Editing an antibody against an archaeal elongation factor

A glutamate stands out on one strand of the target, a transcription elongation factor from the TACK group of archaea. Two antibody asparagines hold it, in a site that otherwise mixes charged side chains with isoleucines. Every structure and binding outcome here is a computational estimate, and none has been measured.

The target: MGRKKRRRTFALKRVKRQSSMFRCPSCQHTSIVIDIDRKAGIARISCINCGLKRTIEVGEEEEQVDVYARFYDSFTEGT

The starting antibody Fv: VH: QVQLQQSGSELVRPGASVKLSCKASGYTFTSHNIHWVKQRPGQGLEWIGTIQPKTGDAYYDEKFKNKATLTVDTSSSTAFMQLSSLTSEDSAVYFCTRNGKVNGIVTLLAYWGQGTLVTVSA VL: QAVVTQESALTTSPGETVTLTCRSSTGAVTESYFVNWVQEKPDHFFTGLIGDTDIRVPGVPARFSGSLIGHKAALTITGAQTEDESVYFCALSHSDEHVFGGGTKLTVL

Co-folded model of the target and the binder:
């Protein structure tokens, strides 16, 4: 079945980011990707299914799960 | 209006320490991180570190982790940077700056203090 | 460690469109980067312009726009004005590096 071996310009970075995805509170798919830049103290939360994007300021010790929890609480509180 | 008012210029000797201040107003101090940036004459900008006023957590560029110490006093809405063991390479203008936010997106380095000149001279 | 490169100087005229670029020595500037632009006016007067690739800081005139073009970050001034004469810095954050470009001096004649 591997007969259509086209040389495509790959977005290989997108494929490698699938190892740690979270459920999106907007579309309910497991499609949230979290990128953390600790030196800038910022995290980007992106849904690759519905296009939801948010960023939050983060501390030195926060991991992806900590970022997700704060994002989720902020998103669902709606205040 | 968001304002970051920095302390006045410093003339100091090599080997000494200096503590710079950045007083914030026009917003809730604990809601936003404060960054510190160095500008040397004829050179670009360097990020020094970031402090989260809500927790007191600070994060430093590797070049500055043994040079700078970031602290906050939430009761006075003031951020501080102490520079230790000063050399001529530390002569620069130092800025505090705060991120902004638009529709859930952080806008990096949106608001800046006026800068503090530090001159290290024998 | 990354070196971030900008044009050292550009000249434009009132009403013209000018684009400043920002590139990284380590590769293409992609959507995984945090890209911001700041303006320095005389006597170390800094203000934020673009805070994440294309998001304007509140109060920044609409003639300023940010984008990714040809593997670089770009700041475009559509209809330049004389007060836009300044030094413009980009900053790129990626892989726990936060690096400023050397700045572009824009002259408006």
């Amino acid at each position: 079945m591997g007969r259509k071996k086209r040389r495509r310009t790959f977005a290989l970075k997108r494929v490698k980011r699938q190892s740690s995805m979270f459920r999106c509170p907007s579309c309910q798919h497991t499609s949230i990707v979290i990128d953390i830049d600790r030196k800038a103290g910022i995290a980007r939360i992106s849904c690759i299914n519905c296009g939801l994007k948010r960023t939050i300021e983060v501390g030195e010790e926060e991991e992806q799960v900590d970022v997700y929890a704060r994002f989720y609480d902020s998103f669902t509180e709606g205040t | 209006q968001v304002q970051l008012q920095q302390s006045g210029s410093e003339l100091v000797r090599p080997g000494a320490s200096v503590k710079l201040s950045c007083k914030a107003s026009g917003y809730t101090f604990t809601s936003h991180n404060i960054h510190w940036v160095k500008q040397r004459p004829g050179q670009g900008l360097e990020w020094i570190g970031t402090i989260q006023p809500k927790t007191g957590d600070a994060y430093y560029d590797e070049k500055f982790k043994n040079k700078a110490t970031l602290t906050v006093d939430t009761s006075s809405s003031t951020a501080f940077m102490q520079l230790s063991s000063l050399t001529s390479e530390d002569s620069a203008v130092y800025f505090c700056t705060r991120n902004g936010k638009v529709n859930g997106i952080v806008t990096l380095l949106a608001y800046w203090g006026q800068g503090t000149l530090v001159t290290v001279s024998a | 460690q990354a070196v971030v490169t900008q044009e050292s100087a550009l000249t434009t005229s009132p009403g013209e469109t000018v684009t400043l670029t920002c590139r990284s020595s380590t590769g293409a500037v992609t959507e995984s980067y945090f890209v911001n632009w700041v303006q320095e006016k005389p006597d170390h007067f800094f203000t934020g312009l673009i805070g994440d690739t294309d998001i304007r800081v509140p109060g920044v005139p609409a003639r300023f726009s940010g984008s990714l073009i040809g593997h670089k970050a770009a700041l475009t001034i559509t209809g330049a004005q004389t007060e836009d004469e300044s030094v413009y810095f980009c900053a790129l954050s990626h892989s726990d590096e936060h690096v400023f470009g050397g700045g572009t001096k824009l002259t408006v004649l």

HC and LC mark the antibody's heavy and light chains, each numbered sequentially, and unmarked residues belong to the target. Each design is compared with the parent, the best sequence so far.

With HC Leu108Phe and LC Phe34Tyr, the first design is predicted to bind less tightly. In the parent, HC Leu108 (CDR-H3) and LC Phe34 (CDR-L1) both rest on Ile42, and the ring also meets Asp37 and Arg44. Both side chains grow, but no reliable pose emerges to explain the loss.

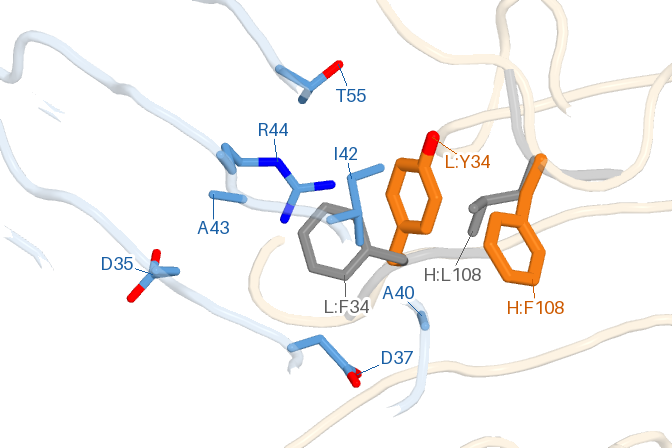
LC Phe34Tyr and HC Leu108Phe are overlaid on the parent's pose near Asp37, Ile42 and Arg44, with old side chains gray, new ones orange and target residues blue. Each close-up shows one of several predicted models, with close polar atoms joined by dashes; the text counts only contacts that most of the models share.

Following HC Ser31Asn and LC Asp52Tyr, predicted binding is reduced. HC Ser31 (CDR-H1) only grazes Glu57, whereas LC Asp52 (CDR-L2) forms a salt bridge with Arg44. Neutral tyrosine cannot replace that charge pairing, a plausible cost, though the new pose is uncertain.

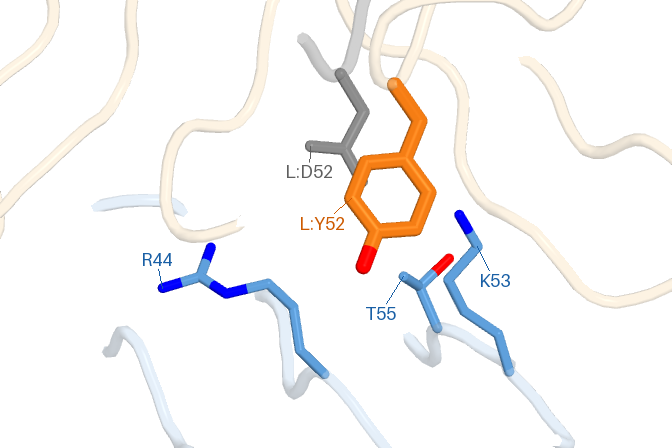
LC Asp52Tyr is shown with Arg44, Lys53 and Thr55.

Checked in silico, HC Lys54Arg with HC Leu108Phe looks like a large upgrade. HC Lys54 (CDR-H2) has no stable partner, but arginine, with its longer reach, forms a salt bridge with Glu62 and lies against Arg70 despite their shared charge. HC Phe108 keeps the Ile42 contact. The pose shifts, bringing HC Gln52 and HC Asp57 into hydrogen bonds with the backbone from Val58 to Glu60. The salt bridge may explain the gain, but neither edit is tested alone. Both pass into the new parent.

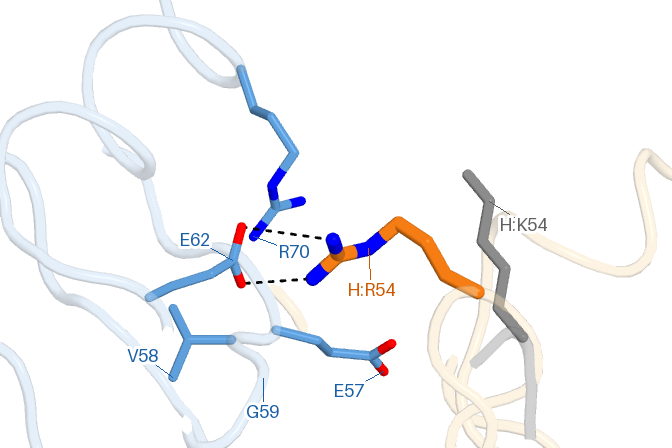
HC Lys54Arg is shown with Glu57, Glu62 and Arg70.

With HC Gly104Pro and LC Glu31Leu, the antibody is expected to bind far less tightly. LC Glu31 (CDR-L1) only brushes Arg44, but HC Gly104 (CDR-H3) pairs with Thr55, backbone to backbone. Proline restricts the backbone and lacks an amide hydrogen, so it may disrupt that pairing, although no dependable pose confirms this.

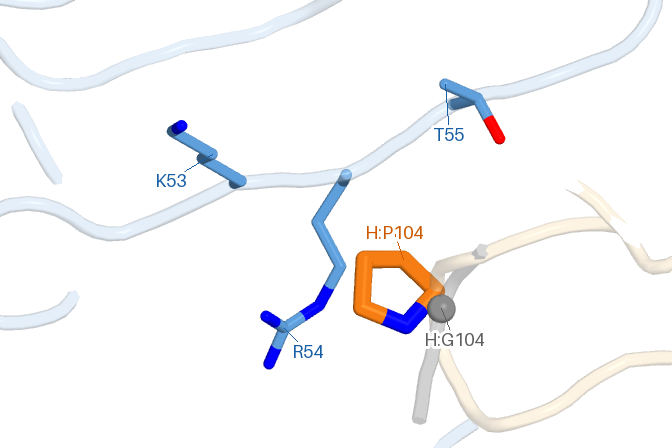
HC Gly104Pro is overlaid on the parent's pose beside Lys53, Arg54 and Thr55.

Following HC Arg54Leu and HC Asn103Leu, modelled binding falls sharply and the pose becomes uncertain. HC Asn103 (CDR-H3) sits at the fringe, by the target's Lys53 and Arg54. The likelier cost is at HC position 54, where leucine has no charge to offer Glu62.

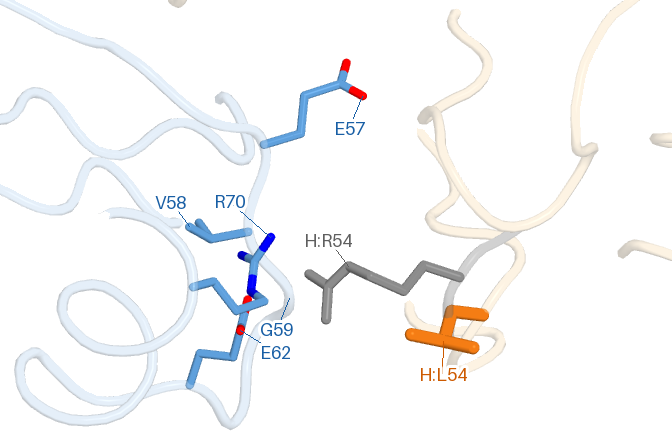
HC Arg54Leu is shown with Glu57, Glu62 and Arg70.

In silico, HC Asn99Leu with LC Asp96Val looks like a large downgrade. In the parent, HC Asn99 (CDR-H3) hydrogen-bonds to Glu57 and LC Asp96 (CDR-L3) leans on Lys39. Hydrophobic replacements probably suit these charged partners poorly, but there is no trustworthy pose to inspect.

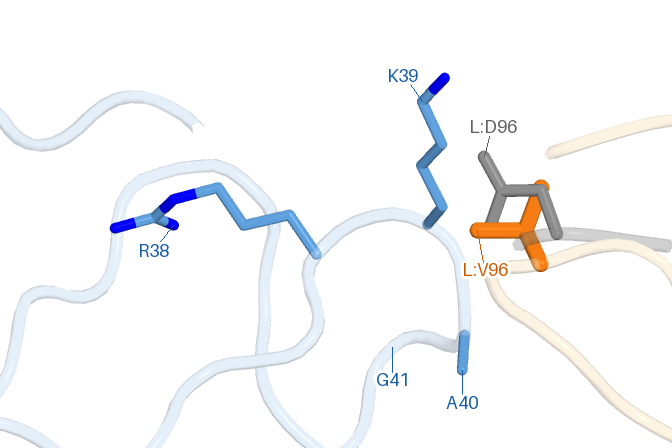
LC Asp96Val is overlaid on the parent's pose near Arg38, Lys39 and Ala40.

With HC Gln52Asn and HC Lys101Glu, predicted binding is much weaker, and the pose is unresolved. HC Gln52 (CDR-H2) reaches the backbone of Val58 and Gly59, and asparagine may be too short to do so. HC Lys101 (CDR-H3) skims Thr55 and Ile56, so reversing its charge could also repel nearby Glu57.

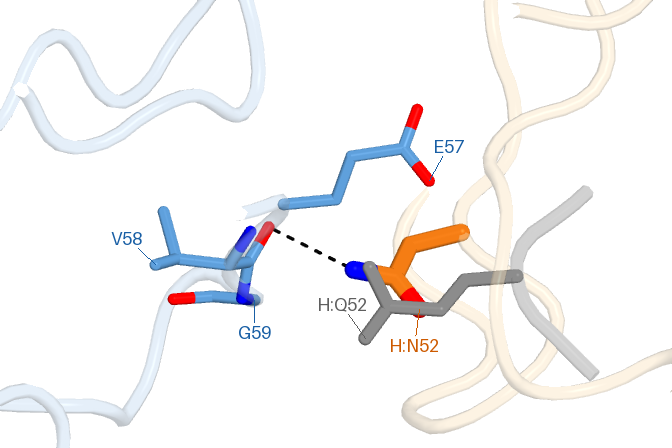
HC Gln52Asn is shown with Glu57, Val58 and Gly59.

Following LC Phe34Leu and LC Ser95Leu, computed binding is greatly reduced. The ring of LC Phe34 spans Ala40, Ile42 and Arg44, while leucine keeps only Ile42, suggesting that this patch needs a broad side chain. LC position 95 (CDR-L3) loses its faint contact with Lys39 and Ala40, and HC Gln52 lets go of Val58.

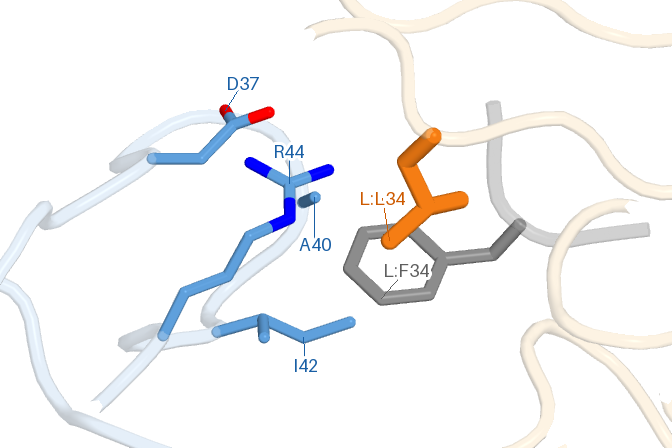
LC Phe34Leu is shown with Asp37, Ala40, Ile42 and Arg44.

Modelled together, HC Asn33Glu and HC Arg54Ser look like a steep downgrade. HC Asn33 (CDR-H1) lies against Glu57 and bonds to it through its own backbone, so glutamate would put like charges together. Serine, meanwhile, cannot form the salt bridge to Glu62. Without a credible pose, either explanation remains an inference.

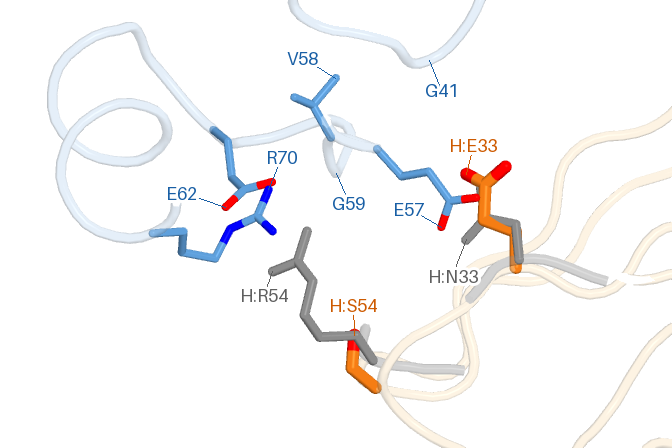
HC Arg54Ser and HC Asn33Glu are overlaid on the parent's pose near Glu57, Glu62 and Arg70.

With LC Phe34Tyr and LC Ser93Asn, the antibody is predicted to bind far more tightly. Tyrosine preserves the ring's contact with Ala40 and Ile42, and its hydroxyl, able to both donate and accept, allows hydrogen bonds to Asp37 and Arg44. LC position 93 (CDR-L3) goes from no lasting contact to grazing Ala40. The pose shifts, and the bonds to the Gly59 and Glu60 backbone disappear. Both edits join the parent.

The first design also pairs LC Tyr34 with HC Phe108, yet lacks HC Arg54 and LC Asn93. The tyrosine's value therefore seems to depend on its surroundings.

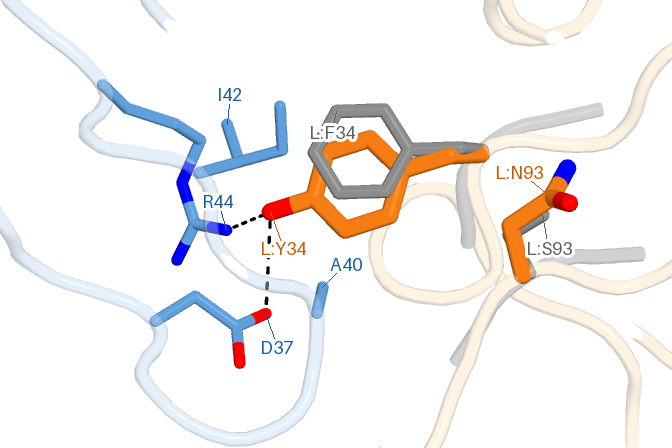
LC Phe34Tyr and LC Ser93Asn are shown with Asp37, Ala40, Ile42 and Arg44.

Following HC Gly104Trp and LC Tyr34His, expected binding drops steeply, leaving no convincing pose. Tryptophan adds great bulk where glycine pairs with Thr55, and histidine may be too short to link Asp37 and Arg44 as tyrosine does.

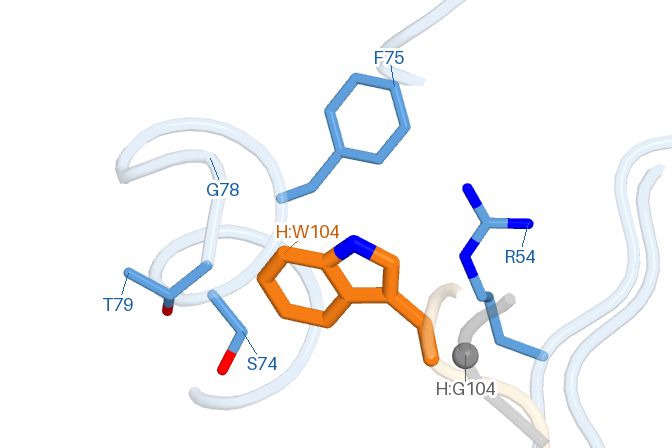
HC Gly104Trp is shown with the target's Arg54, Phe75 and Thr79.

Checked computationally, HC Tyr59Asn with LC Tyr34Leu looks like a major downgrade. In a shifted pose, HC position 59 (CDR-H2) trades contact with Glu60 for contact with Lys39 and a hydrogen bond to the Arg38 backbone. LC Leu34 touches only Ile42, and the lost bonds to Asp37 and Arg44 probably outweigh that gain.

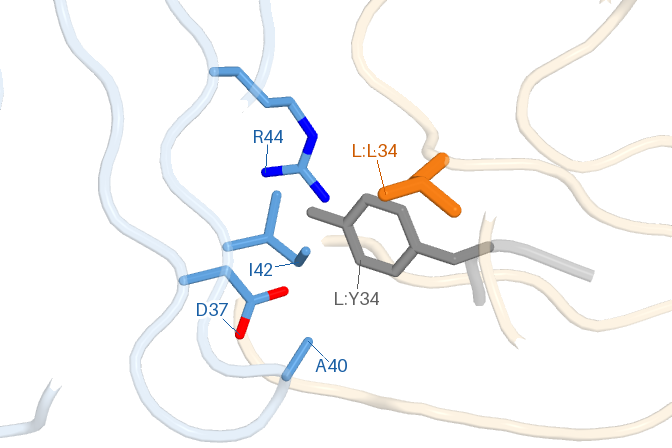
LC Tyr34Leu is shown with Asp37, Ala40, Ile42 and Arg44.

With HC Thr107Val and LC Val35Ala, predicted binding is about as tight as before. Neither HC position 107 (CDR-H3) nor LC position 35 (CDR-L1) holds the target before or after, which may explain the tolerance. LC Asn93 settles against Ala40, but the parent stays unchanged.

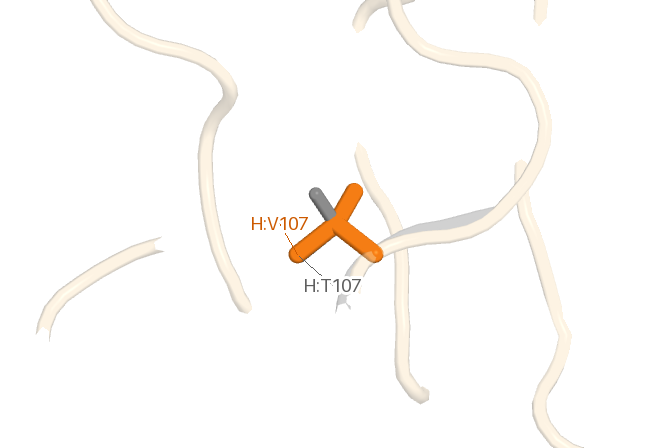
HC Thr107Val is shown with no target residue close enough to draw.

Following HC Gly104Met and LC Asp96Phe, modelled binding is much reduced. Methionine keeps the backbone bond to Thr55 and adds contact with the target's Arg54 and Thr79. Phenylalanine keeps the hold on Lys39, adds Arg38 and Gly41, and removes a like charge near Glu60. These contacts do not explain the loss, a reminder that touching more need not help.

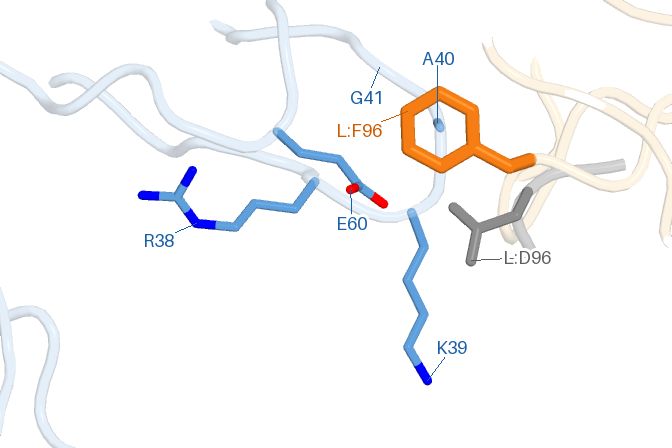
LC Asp96Phe is shown with Arg38, Lys39, Gly41 and Glu60.

In silico, HC Asn103Tyr with LC Tyr34Leu looks like a substantial downgrade. HC Tyr103 stays peripheral, just brushing the target's Arg54. LC Leu34 meets Ile42 and Arg44 but cannot supply tyrosine's hydrogen bonds. As the pose shifts, HC Val106 leaves Ile42, and regained bonds to the Gly59 and Glu60 backbone apparently fail to compensate.

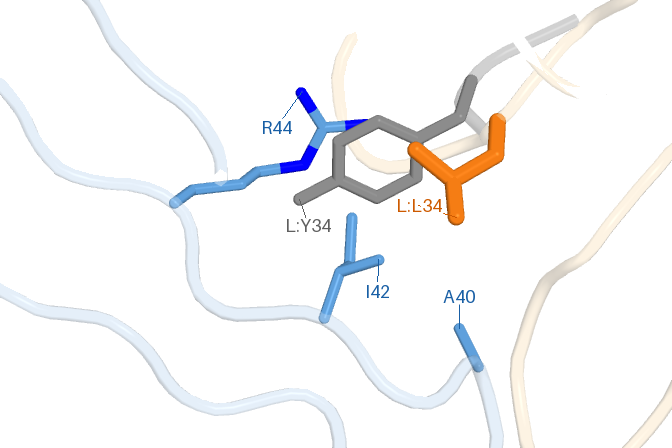
LC Tyr34Leu is shown near Ala40, Ile42 and Arg44, with the parent overlaid on the new pose.

With HC Asn99Lys and HC Asn103Lys, the antibody is predicted to bind far less tightly, and its pose is unclear. Lysine might seem a natural partner for Glu57, but it may not fit where the compact asparagine makes its hydrogen bond. HC Lys103 could also be repelled by the target's Lys53 and Arg54.

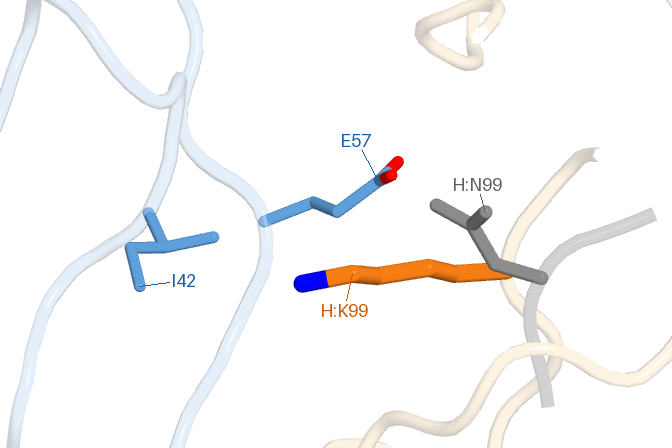
HC Asn99Lys is shown with Ile42 and Glu57.

The best design overall is the tenth, carrying HC Lys54Arg, HC Leu108Phe, LC Phe34Tyr and LC Ser93Asn. It has a confidently modelled interface and is predicted to bind far better than the start.

Its sequence: VH: QVQLQQSGSELVRPGASVKLSCKASGYTFTSHNIHWVKQRPGQGLEWIGTIQPRTGDAYYDEKFKNKATLTVDTSSSTAFMQLSSLTSEDSAVYFCTRNGKVNGIVTFLAYWGQGTLVTVSA VL: QAVVTQESALTTSPGETVTLTCRSSTGAVTESYYVNWVQEKPDHFFTGLIGDTDIRVPGVPARFSGSLIGHKAALTITGAQTEDESVYFCALNHSDEHVFGGGTKLTVL

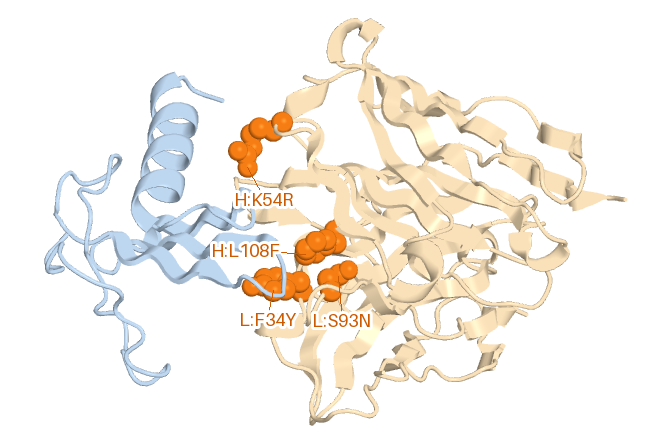
The final complex shows the target in pale blue, the antibody in pale orange and the edited side chains as orange spheres.

For this target, the predictions favor a hydrophobic center with well-placed polar partners around it. HC Val106 and HC Phe108 cover Ile42, joined by LC Tyr34, whose ring and hydroxyl together suit Ala40, Asp37 and Arg44. Glycine at HC position 104 pairs with the Thr55 backbone while HC Ile105 lies along Lys53 and Arg54. Glu57 is best served by the compact asparagines at HC positions 33 and 99, Glu62 by arginine at HC position 54, and Lys39 by LC Asp96.

Because every edit comes paired with another, the warnings apply to patterns more firmly than to single residues. The predictions argue against leucine or histidine at LC position 34, proline or bulk at HC position 104, losing the charge at HC position 54, and replacing the polar partners of Glu57 and Lys39 with hydrophobic ones.